A protein surface that mixes hydrophobic side chains with carboxylates and hydroxyls poses a double problem: a partner must cover the nonpolar parts closely without stripping water from polar groups that it cannot satisfy. The site considered here, on a pyridoxamine 5'-phosphate oxidase family protein from an unclassified Synechococcus, is such a surface, assembled from helix, strand and loop.

Target sequence: MSAQEKLKALLEGQPVASLAVLDHGSPAVSLVPFVVQWDPLRFAIVISDLSSHTQALRADPRASLLIHEPPTPGDPRSNHALPRVMVSGKAQFLSRKEAQAQGFEALYRAKYEIAEMILGLADFHFCQITPTGGSFIQGFGQAFRLSGPNLDQLEHLGRS

The starting design is a helical minibinder of 86 residues: GALELVRRTFAEIRREAAAGDRELAEAAVRAVRRLIRELRAEGVPFTDEEAAKLERMTRTLLEWKDVFGVELVIRAGESYVERLVQ

Predicted complex (target, then binder):
């Protein structure tokens, strides 16, 4: 499996991302469900009007996502080399009509059983995150800087 | 009726959330299990698979309360179950 294929599998396969935002200028981190689309690569999360990170993203759209494989239970080596992607990006809130037209609603419903509950209320919003750059740690000395519209132009980070 | 059972169950979950219950997700699942039994007794058809799905979604929704906000999460769950029994 190529590094590009492993990157795609990671982004499509993991159930949650760690989201970092700027809340009144301070970093804030949370776990969020997410979906991805390609051509170009875009992420979408669903967040509510009551969430503090919703207000933070409306005030400052800069965001980062960390998506990683979990450690393998009973394998202590996995704790040291988790495959992971770090993505920098910008948030943009979408109307339900926009999210439907772009296919994010269908992807979210297919990925998360819980969507049947949360998308029944208008208080929940799709927020798109458009990447501006990233890095991919495949594990065991394999590290890449990511570029291009699908973050699939991998530059191996030598001596990293 | 069925709607009253749903509303009473979610009022209980709201009270436990307000009390700061550290095991809110588990308490909510227990309350929903009781609700499913009560709804079945009133003739609302639930297969075992549908009941298990509702329990899973309840747990997941409450475990994500920090992402979505606890009050909105409870309202979403209540609204969903109300639509099921209509």
């Amino acid at each position: 499996m190529s590094a590009q294929e492993k990157l795609k599998a990671l982004l499509e396969g993991q159930p949650v991302a760690s989201l970092a935002v700027l809340d009144h200028g301070s970093p804030a981190v949370s776990l969020v469900p997410f979906v991805v689309q390609w051509d170009p690569l875009r992420f979408a999360i669903v967040i509510s009007d009551l969430s503090s990170h919703t207000q933070a993203l409306r005030a400052d759209p800069r965001a980062s996502l960390l998506i990683h494989e979990p450690p393998t239970p009973g394998d202590p080596r996995s704790n040291h080399a988790l495959p992971r992607v770090m993505v920098s990006g910008k948030a943009q809130f979408l109307s339900r009509k926009e999210a439907q037209a772009q296919g994010f609603e269908a992807l979210y419903r297919a990925k998360y059983e819980i969507a049947e509950m949360i998308l029944g209320l208008a208080d929940f919003h799709f927020c798109q995150i458009t990447p501006t750059g990233g890095s991919f740690i495949q594990g065991f000395g394999q590290a890449f800087r990511l570029s291009g519209p699908n973050l699939d132009q991998l530059e191996h980070l030598g001596r990293s | 009726g069925a709607l009253e059972l749903v509303r009473r169950t979610f009022a209980e979950i709201r009270r436990e959330a307000a009390a700061g219950d550290r095991e809110l997700a588990e308490a909510a699942v227990r309350a929903v299990r009781r609700l499913i039994r009560e709804l079945r007794a009133e003739g609302v058809p639930f297969t075992d698979e549908e009941a298990a799905k509702l329990e899973r979604m309840t747990r997941t929704l409450l475990e994500w309360k920090d992402v979505f906000g606890v009050e909105l999460v409870i309202r979403a769950g209540e609204s969903y179950v109300e639509r099921l029994v209509q």

The structures are computed rather than measured, as is every verdict on whether a swap strengthens, weakens or preserves binding. Each round alters the parent, the best design so far, and is compared with it. Swaps are always in the binder.

## Round 1: Val67Pro

With Val67Pro, in helix 3, predicted affinity falls sharply. The valine only grazes the target around Leu31, Pro33 and Val46, yet the proline variant cannot be placed reliably at all. Proline lacks the amide hydrogen that a helix uses, so a disturbed backbone is a plausible cause. The swap is discarded.

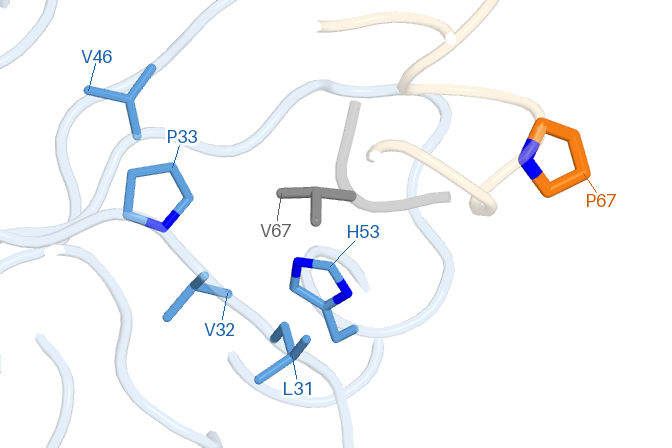
Val67Pro, laid onto the parent's pose near target Leu31, Pro33 and Val46, with the old side chain gray, the new one orange and target residues blue. Here and below, any dashes link polar atoms that lie close in one sampled model; the text counts only contacts that most of the models share.

## Round 2: Leu54Phe + Leu61Phe

Leu54Phe + Leu61Phe, both in helix 3, is predicted to impair binding and is dropped. Binder Phe54 rests against target Met117, which the leucine hardly reached, and Phe61 keeps its predecessor's contacts with target Ile114 and Met117. Binder Tyr80, however, loses its hydrogen bond to target Glu116. The added bulk may shift the fit, though neither ring can be blamed separately.

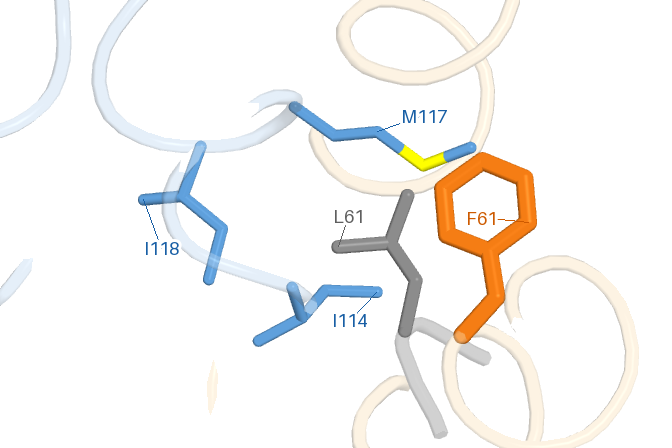
Leu61Phe beside target Ile114, Met117 and Ile118.

## Round 3: Trp64Met + Arg75Tyr

Trp64Met + Arg75Tyr leaves predicted affinity about level, and the parent stays. In helix 3, the tryptophan covers target Val16, Leu31, Val32 and Pro33, whereas methionine retains only Pro33. In helix 4, tyrosine still touches target Leu121 but forfeits arginine's salt bridge to Asp123. New contacts may compensate: a backbone hydrogen bond from binder Asp66 to target Ser51, and packing of binder Val67 against target Ile47.

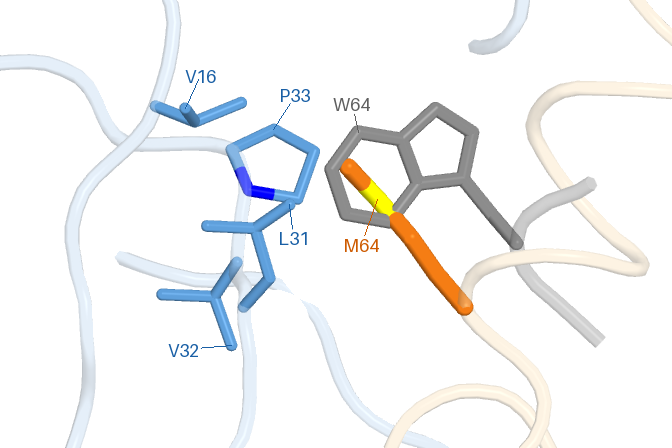
Trp64Met with target Val16, Leu31, Val32 and Pro33.

## Round 4: Leu61Lys + Arg83Asn

The modelled interface deteriorates severely with Leu61Lys + Arg83Asn, which is rejected. Lysine lies against target Ile114 and Met117, as leucine did, while position 83 in helix 4 gives up its faint contacts. Binder Thr60 parts from target Ile114, and binder Trp64 from target Pro33. The cost of pressing a charge onto nonpolar surface is the likeliest explanation, although the swaps are not tested apart.

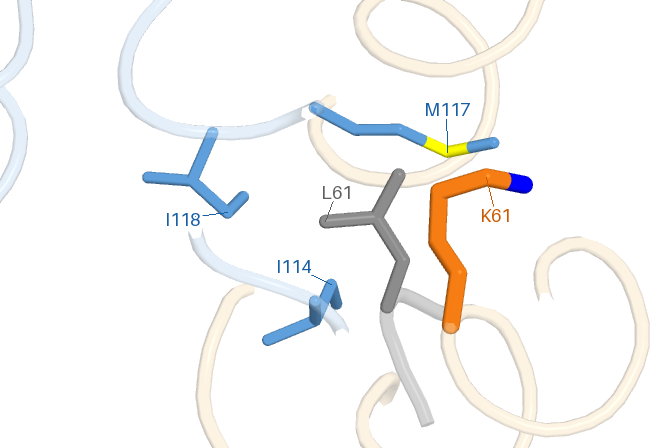
Leu61Lys facing target Ile114, Met117 and Ile118.

## Round 5: Phe68Gln

Phe68Gln, in helix 3, makes the design less likely to bind, by the model, and is not kept. Phenylalanine nestles among target Ile114, Ile118 and Phe124, with a backbone hydrogen bond to Ser48. Glutamine exchanges all this for contact with target Pro33, and binder Thr60 and Trp64 also lose packing. This hydrophobic cluster seems poorly served by a flexible amide.

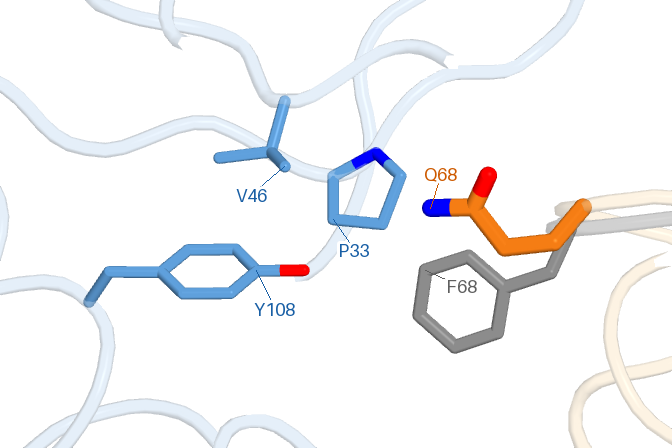
Phe68Gln, with the old binder laid onto the new pose, near target Pro33, Val46 and Tyr108.

## Round 6: Tyr80Phe

Predicted affinity is essentially unchanged by Tyr80Phe, in helix 4, so tyrosine remains. Removing the hydroxyl ends the hydrogen bond to target Glu116, but the ring still lies on Glu116 and Met117. Binder Arg75 also slips off target Leu121. The hydrogen bond appears to add little, perhaps because water serves the carboxylate equally well.

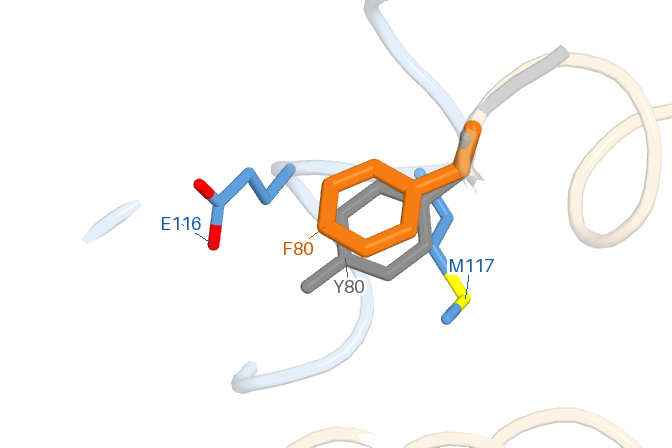
Tyr80Phe next to target Glu116 and Met117.

## Round 7: Arg75Gln

Arg75Gln is predicted to preserve binding, and the parent is retained. Glutamine maintains contact with target Leu121 but cannot form the salt bridge to Asp123. As in round 3, the ion pair looks dispensable, possibly because its attraction barely repays the cost of desolvating the charges.

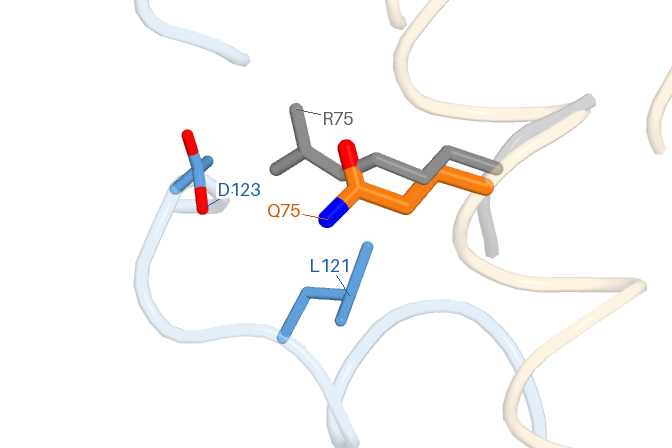
Arg75Gln alongside target Leu121 and Asp123.

## Round 8: Phe68Tyr

Predicted affinity rises with Phe68Tyr, and this variant becomes the parent. The ring stays against target Ile118 and Phe124, adds Pro33 and Val46, and the residue now hydrogen-bonds to the backbone of Val46. Its links to target Ile114 and Ser48 lapse, as does the contact of binder Trp64 with target Val16. Tyrosine probably suits the position because it supplies a polar tip while keeping the aromatic surface that glutamine lacked.

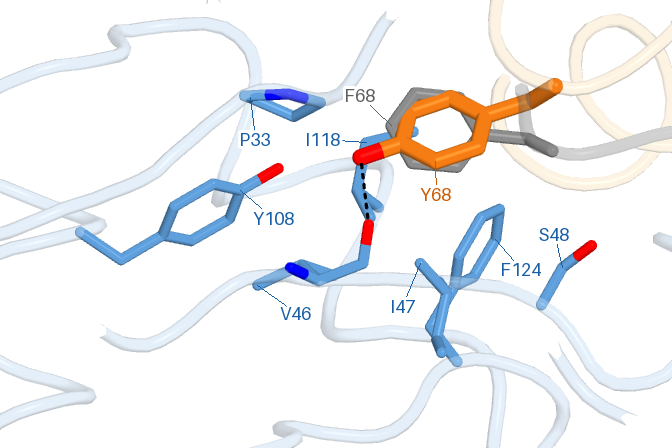
Phe68Tyr among target Pro33, Val46, Ser48, Ile118 and Phe124.

## Round 9: Glu50Ala + Trp64Gly

After Glu50Ala + Trp64Gly, predicted affinity is lower, and the pair is set aside. Position 50, in helix 3, has no lasting contact in either form. Binder Trp64 now sits against target Pro33, Tyr112 and Ile114, while glycine merely brushes Ile114, and other contacts rearrange. Lost nonpolar surface and glycine's weak preference for helices could both contribute.

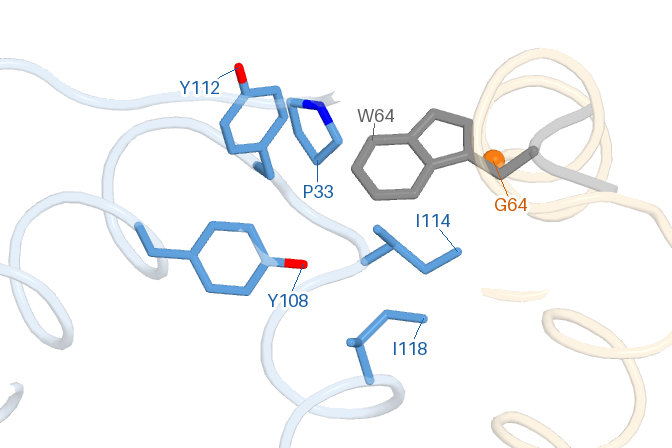
Trp64Gly near target Pro33, Tyr112 and Ile114.

## Round 10: Val67Tyr + Glu82Ala

The modelled interface improves with Val67Tyr + Glu82Ala, and both swaps pass into the parent. Where valine skimmed the surface, tyrosine reaches onto target Val16, Leu31 and Pro33, a patch that binder Trp64 covered in the starting design. Position 82, in helix 4, makes no persistent contact before or after. The contacts thus point to the tyrosine, without excluding an indirect effect of alanine.

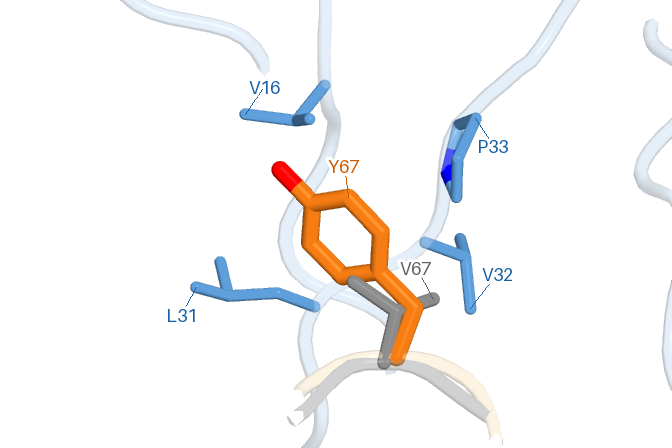
Val67Tyr with target Val16, Leu31, Val32 and Pro33.

## Round 11: Ala11Glu + Tyr67Val

Predicted affinity falls with Ala11Glu + Tyr67Val, so the parent stands. Position 11, in helix 1, does not engage the target. Restoring valine surrenders the packing on target Val16, Leu31 and Pro33. Binder Tyr68 also loses its hydrogen bond to target Val46, and binder Trp64 leaves target Ile118. Since binder Ala82 is still present, this strengthens the case for Tyr67, though the accompanying swap prevents a clean test.

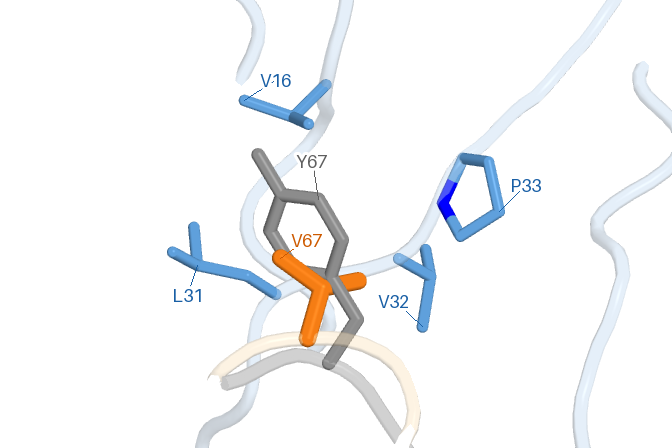
Tyr67Val opposite target Val16, Leu31, Val32 and Pro33.

## Round 12: Arg75Trp + Tyr80Lys

Carrying Arg75Trp + Tyr80Lys, the design is far less likely to bind, by the model, and is discarded. In the parent, these helix 4 residues meet target Leu121 and Asp123, and target Glu116 and Met117, respectively. The variant yields no trustworthy arrangement, so its contacts cannot explain the result. Crowding by the indole and loss of the ring over target Met117 are both possible.

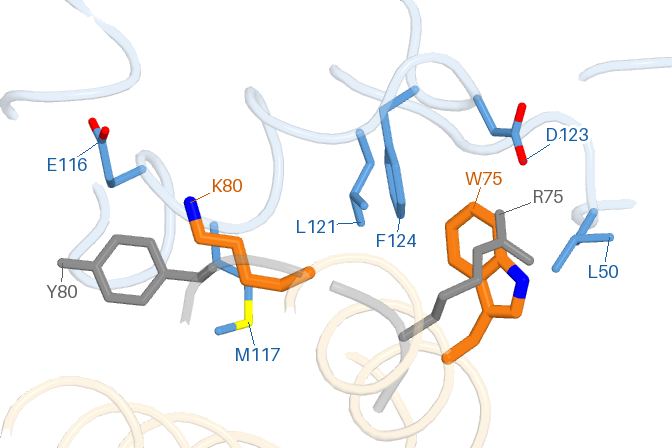
Arg75Trp + Tyr80Lys with target Glu116, Met117, Leu121 and Asp123.

## Round 13: Leu5Glu

Leu5Glu makes no appreciable difference to predicted affinity and is not adopted. Neither side chain at this helix 1 position holds on to the target, which presumably explains why a new charge is tolerated.

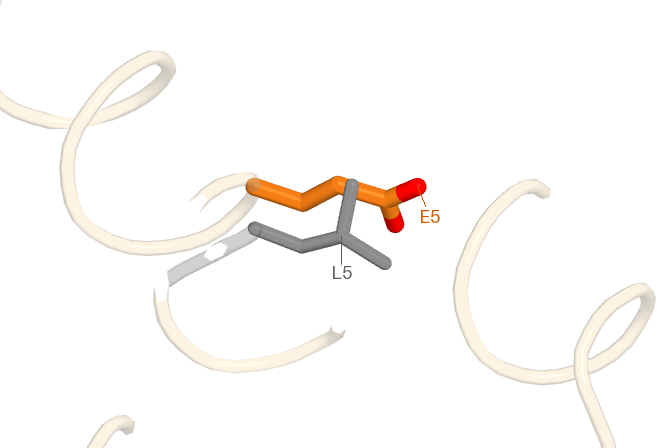
Leu5Glu, with no target residue near enough to be drawn.

## Round 14: Trp64Phe + Leu72Asn

Trp64Phe + Leu72Asn is predicted to improve binding and gives the new parent. Phenylalanine retains tryptophan's contacts with target Pro33, Tyr112 and Ile114, releasing Ile118. In helix 4, asparagine touches target Phe124, as leucine did, and adds a hydrogen bond to Ser48.

Neighbours adjust too. Binder Ala76 settles onto target Met117 and Ile118, while binder Tyr68 leaves target Val46 for Pro33 and has target Tyr108 as its hydrogen-bond partner. A smaller ring may permit closer seating, and the amide may suit the serine at the loop, but their shares cannot be separated.

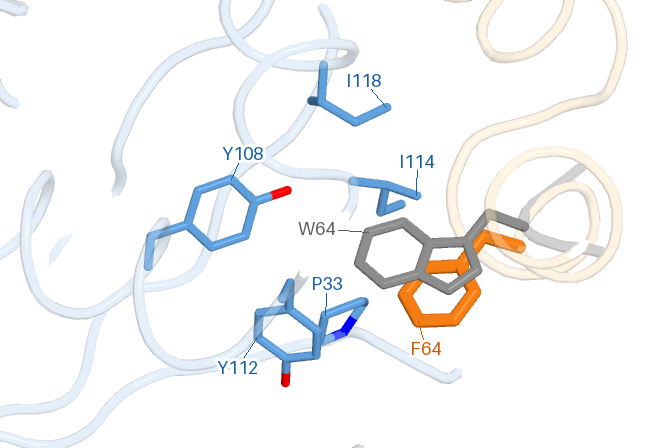
Trp64Phe beside target Pro33, Tyr112, Ile114 and Ile118.

## Round 15: Tyr68Met + Arg75Trp

Predicted affinity is much lower with Tyr68Met + Arg75Trp, and neither swap is kept. Methionine holds target Phe124 but loses Pro33, Ile118 and the hydrogen bond to Tyr108. Tryptophan touches target Leu121 without pairing with Asp123, and binder Phe64 takes over target Val16 and Leu31 from binder Tyr67. Because the salt bridge was expendable earlier, the missing tyrosine is a natural suspect. Yet Trp75 also features in round 12, so its bulk may matter.

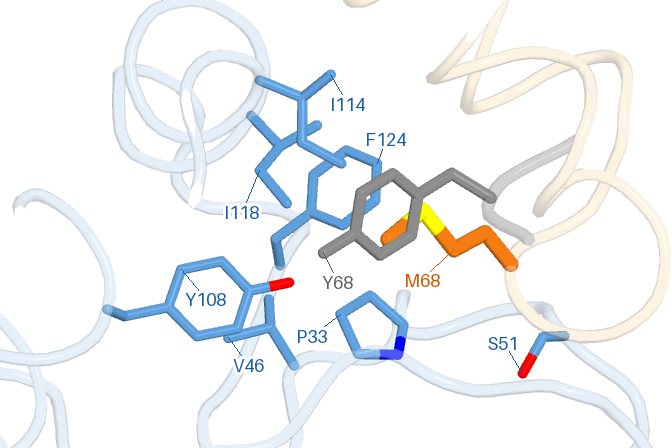
Tyr68Met among target Pro33, Tyr108, Ile118 and Phe124.

## Round 16: Asn72Phe + Arg75Ile

Asn72Phe + Arg75Ile is predicted to impair binding greatly and is rejected. No dependable complex emerges, leaving the cause uncertain. Neither new side chain could reproduce the parent's hydrogen bond to target Ser48 or salt bridge to target Asp123. Leucine was tolerated at binder position 72, so the size of the ring, or the branched isoleucine within a helix, may matter more than lost polarity alone.

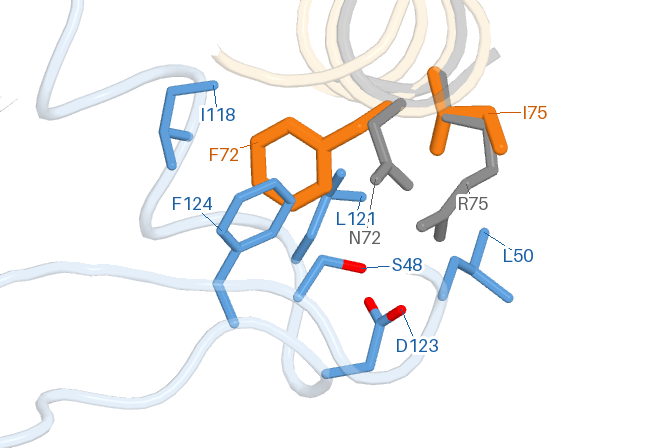
Asn72Phe + Arg75Ile, laid onto the parent's pose near target Ser48, Leu121, Asp123 and Phe124.

## Round 17: Leu54Met

The modelled interface deteriorates with Leu54Met, and leucine stays. Both side chains only glance off target Met117, and binder Tyr68 even gains contact with target Ile114. The contacts do not account for the decline.

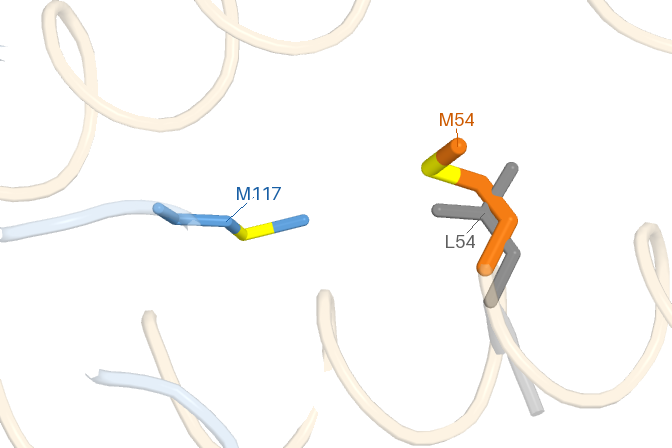
Leu54Met near target Met117.

## Round 18: Tyr67His

With Tyr67His, predicted affinity falls, and the swap is dropped. Histidine abandons target Val16, Leu31 and Pro33 for Val32 and Ile47, hydrogen-bonding to the backbone of Val46. Binder Phe64 gains target Val16 but loses Tyr112. A new hydrogen bond apparently does not make up for the larger ring's coverage of the nonpolar patch.

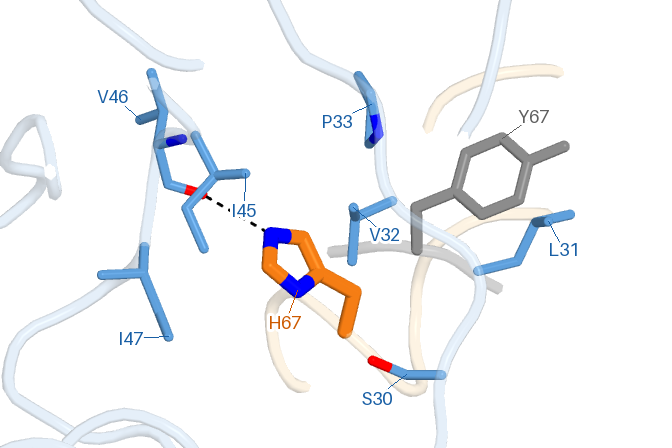
Tyr67His with target Leu31, Val32, Pro33, Val46 and Ile47.

## What the site asks of a binder

The best design is that of round 14, carrying Trp64Phe + Val67Tyr + Phe68Tyr + Leu72Asn + Glu82Ala. Its predicted affinity is far higher than that of the start, and its interface is modelled with confidence.

Final sequence: GALELVRRTFAEIRREAAAGDRELAEAAVRAVRRLIRELRAEGVPFTDEEAAKLERMTRTLLEFKDYYGVENVIRAGESYVARLVQ

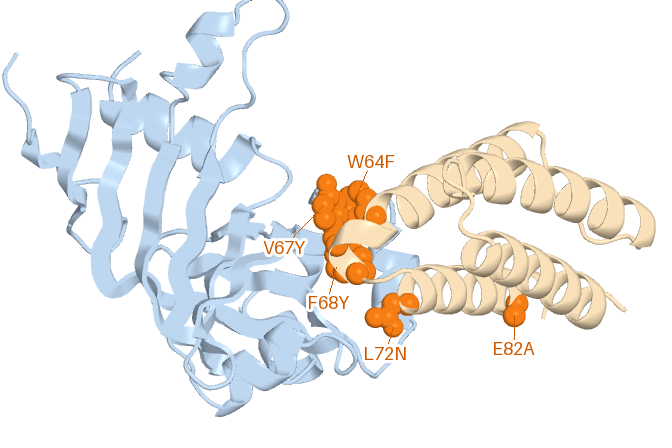
The whole final complex, with the target pale blue, the binder pale orange and side chains that differ from the start as orange spheres.

The predictions favor a cluster of aromatic residues on binder helix 3. Tyr68 joins packing on target Pro33, Ile118 and Phe124 with a hydrogen bond, Tyr67 covers target Val16, Leu31 and Pro33, and a phenylalanine at 64 suffices against target Tyr112 and Ile114. Binder Met57, Thr60 and Leu61 continue this face along target Ile114 and Met117, flanked by a salt bridge from binder Arg56 to target Glu113.

On helix 4, the favored design offers asparagine at 72 to target Ser48, a small alanine at 76 to target Met117, Ile118 and Leu121, and a ring at 80 to target Glu116 and Met117. The hydroxyl at binder position 80 and the charge at 75 each appear optional.

The predictions argue against proline, histidine and probably valine at binder position 67, glutamine at 68 and methionine at 54. Paired swaps also cast doubt on lysine or phenylalanine at 61, glycine at 64, methionine at 68, phenylalanine at 72, tryptophan or isoleucine at 75, and lysine at 80. Overall, they favor nonpolar surface sized to fit, with hydrogen bonds added where they leave that coverage intact.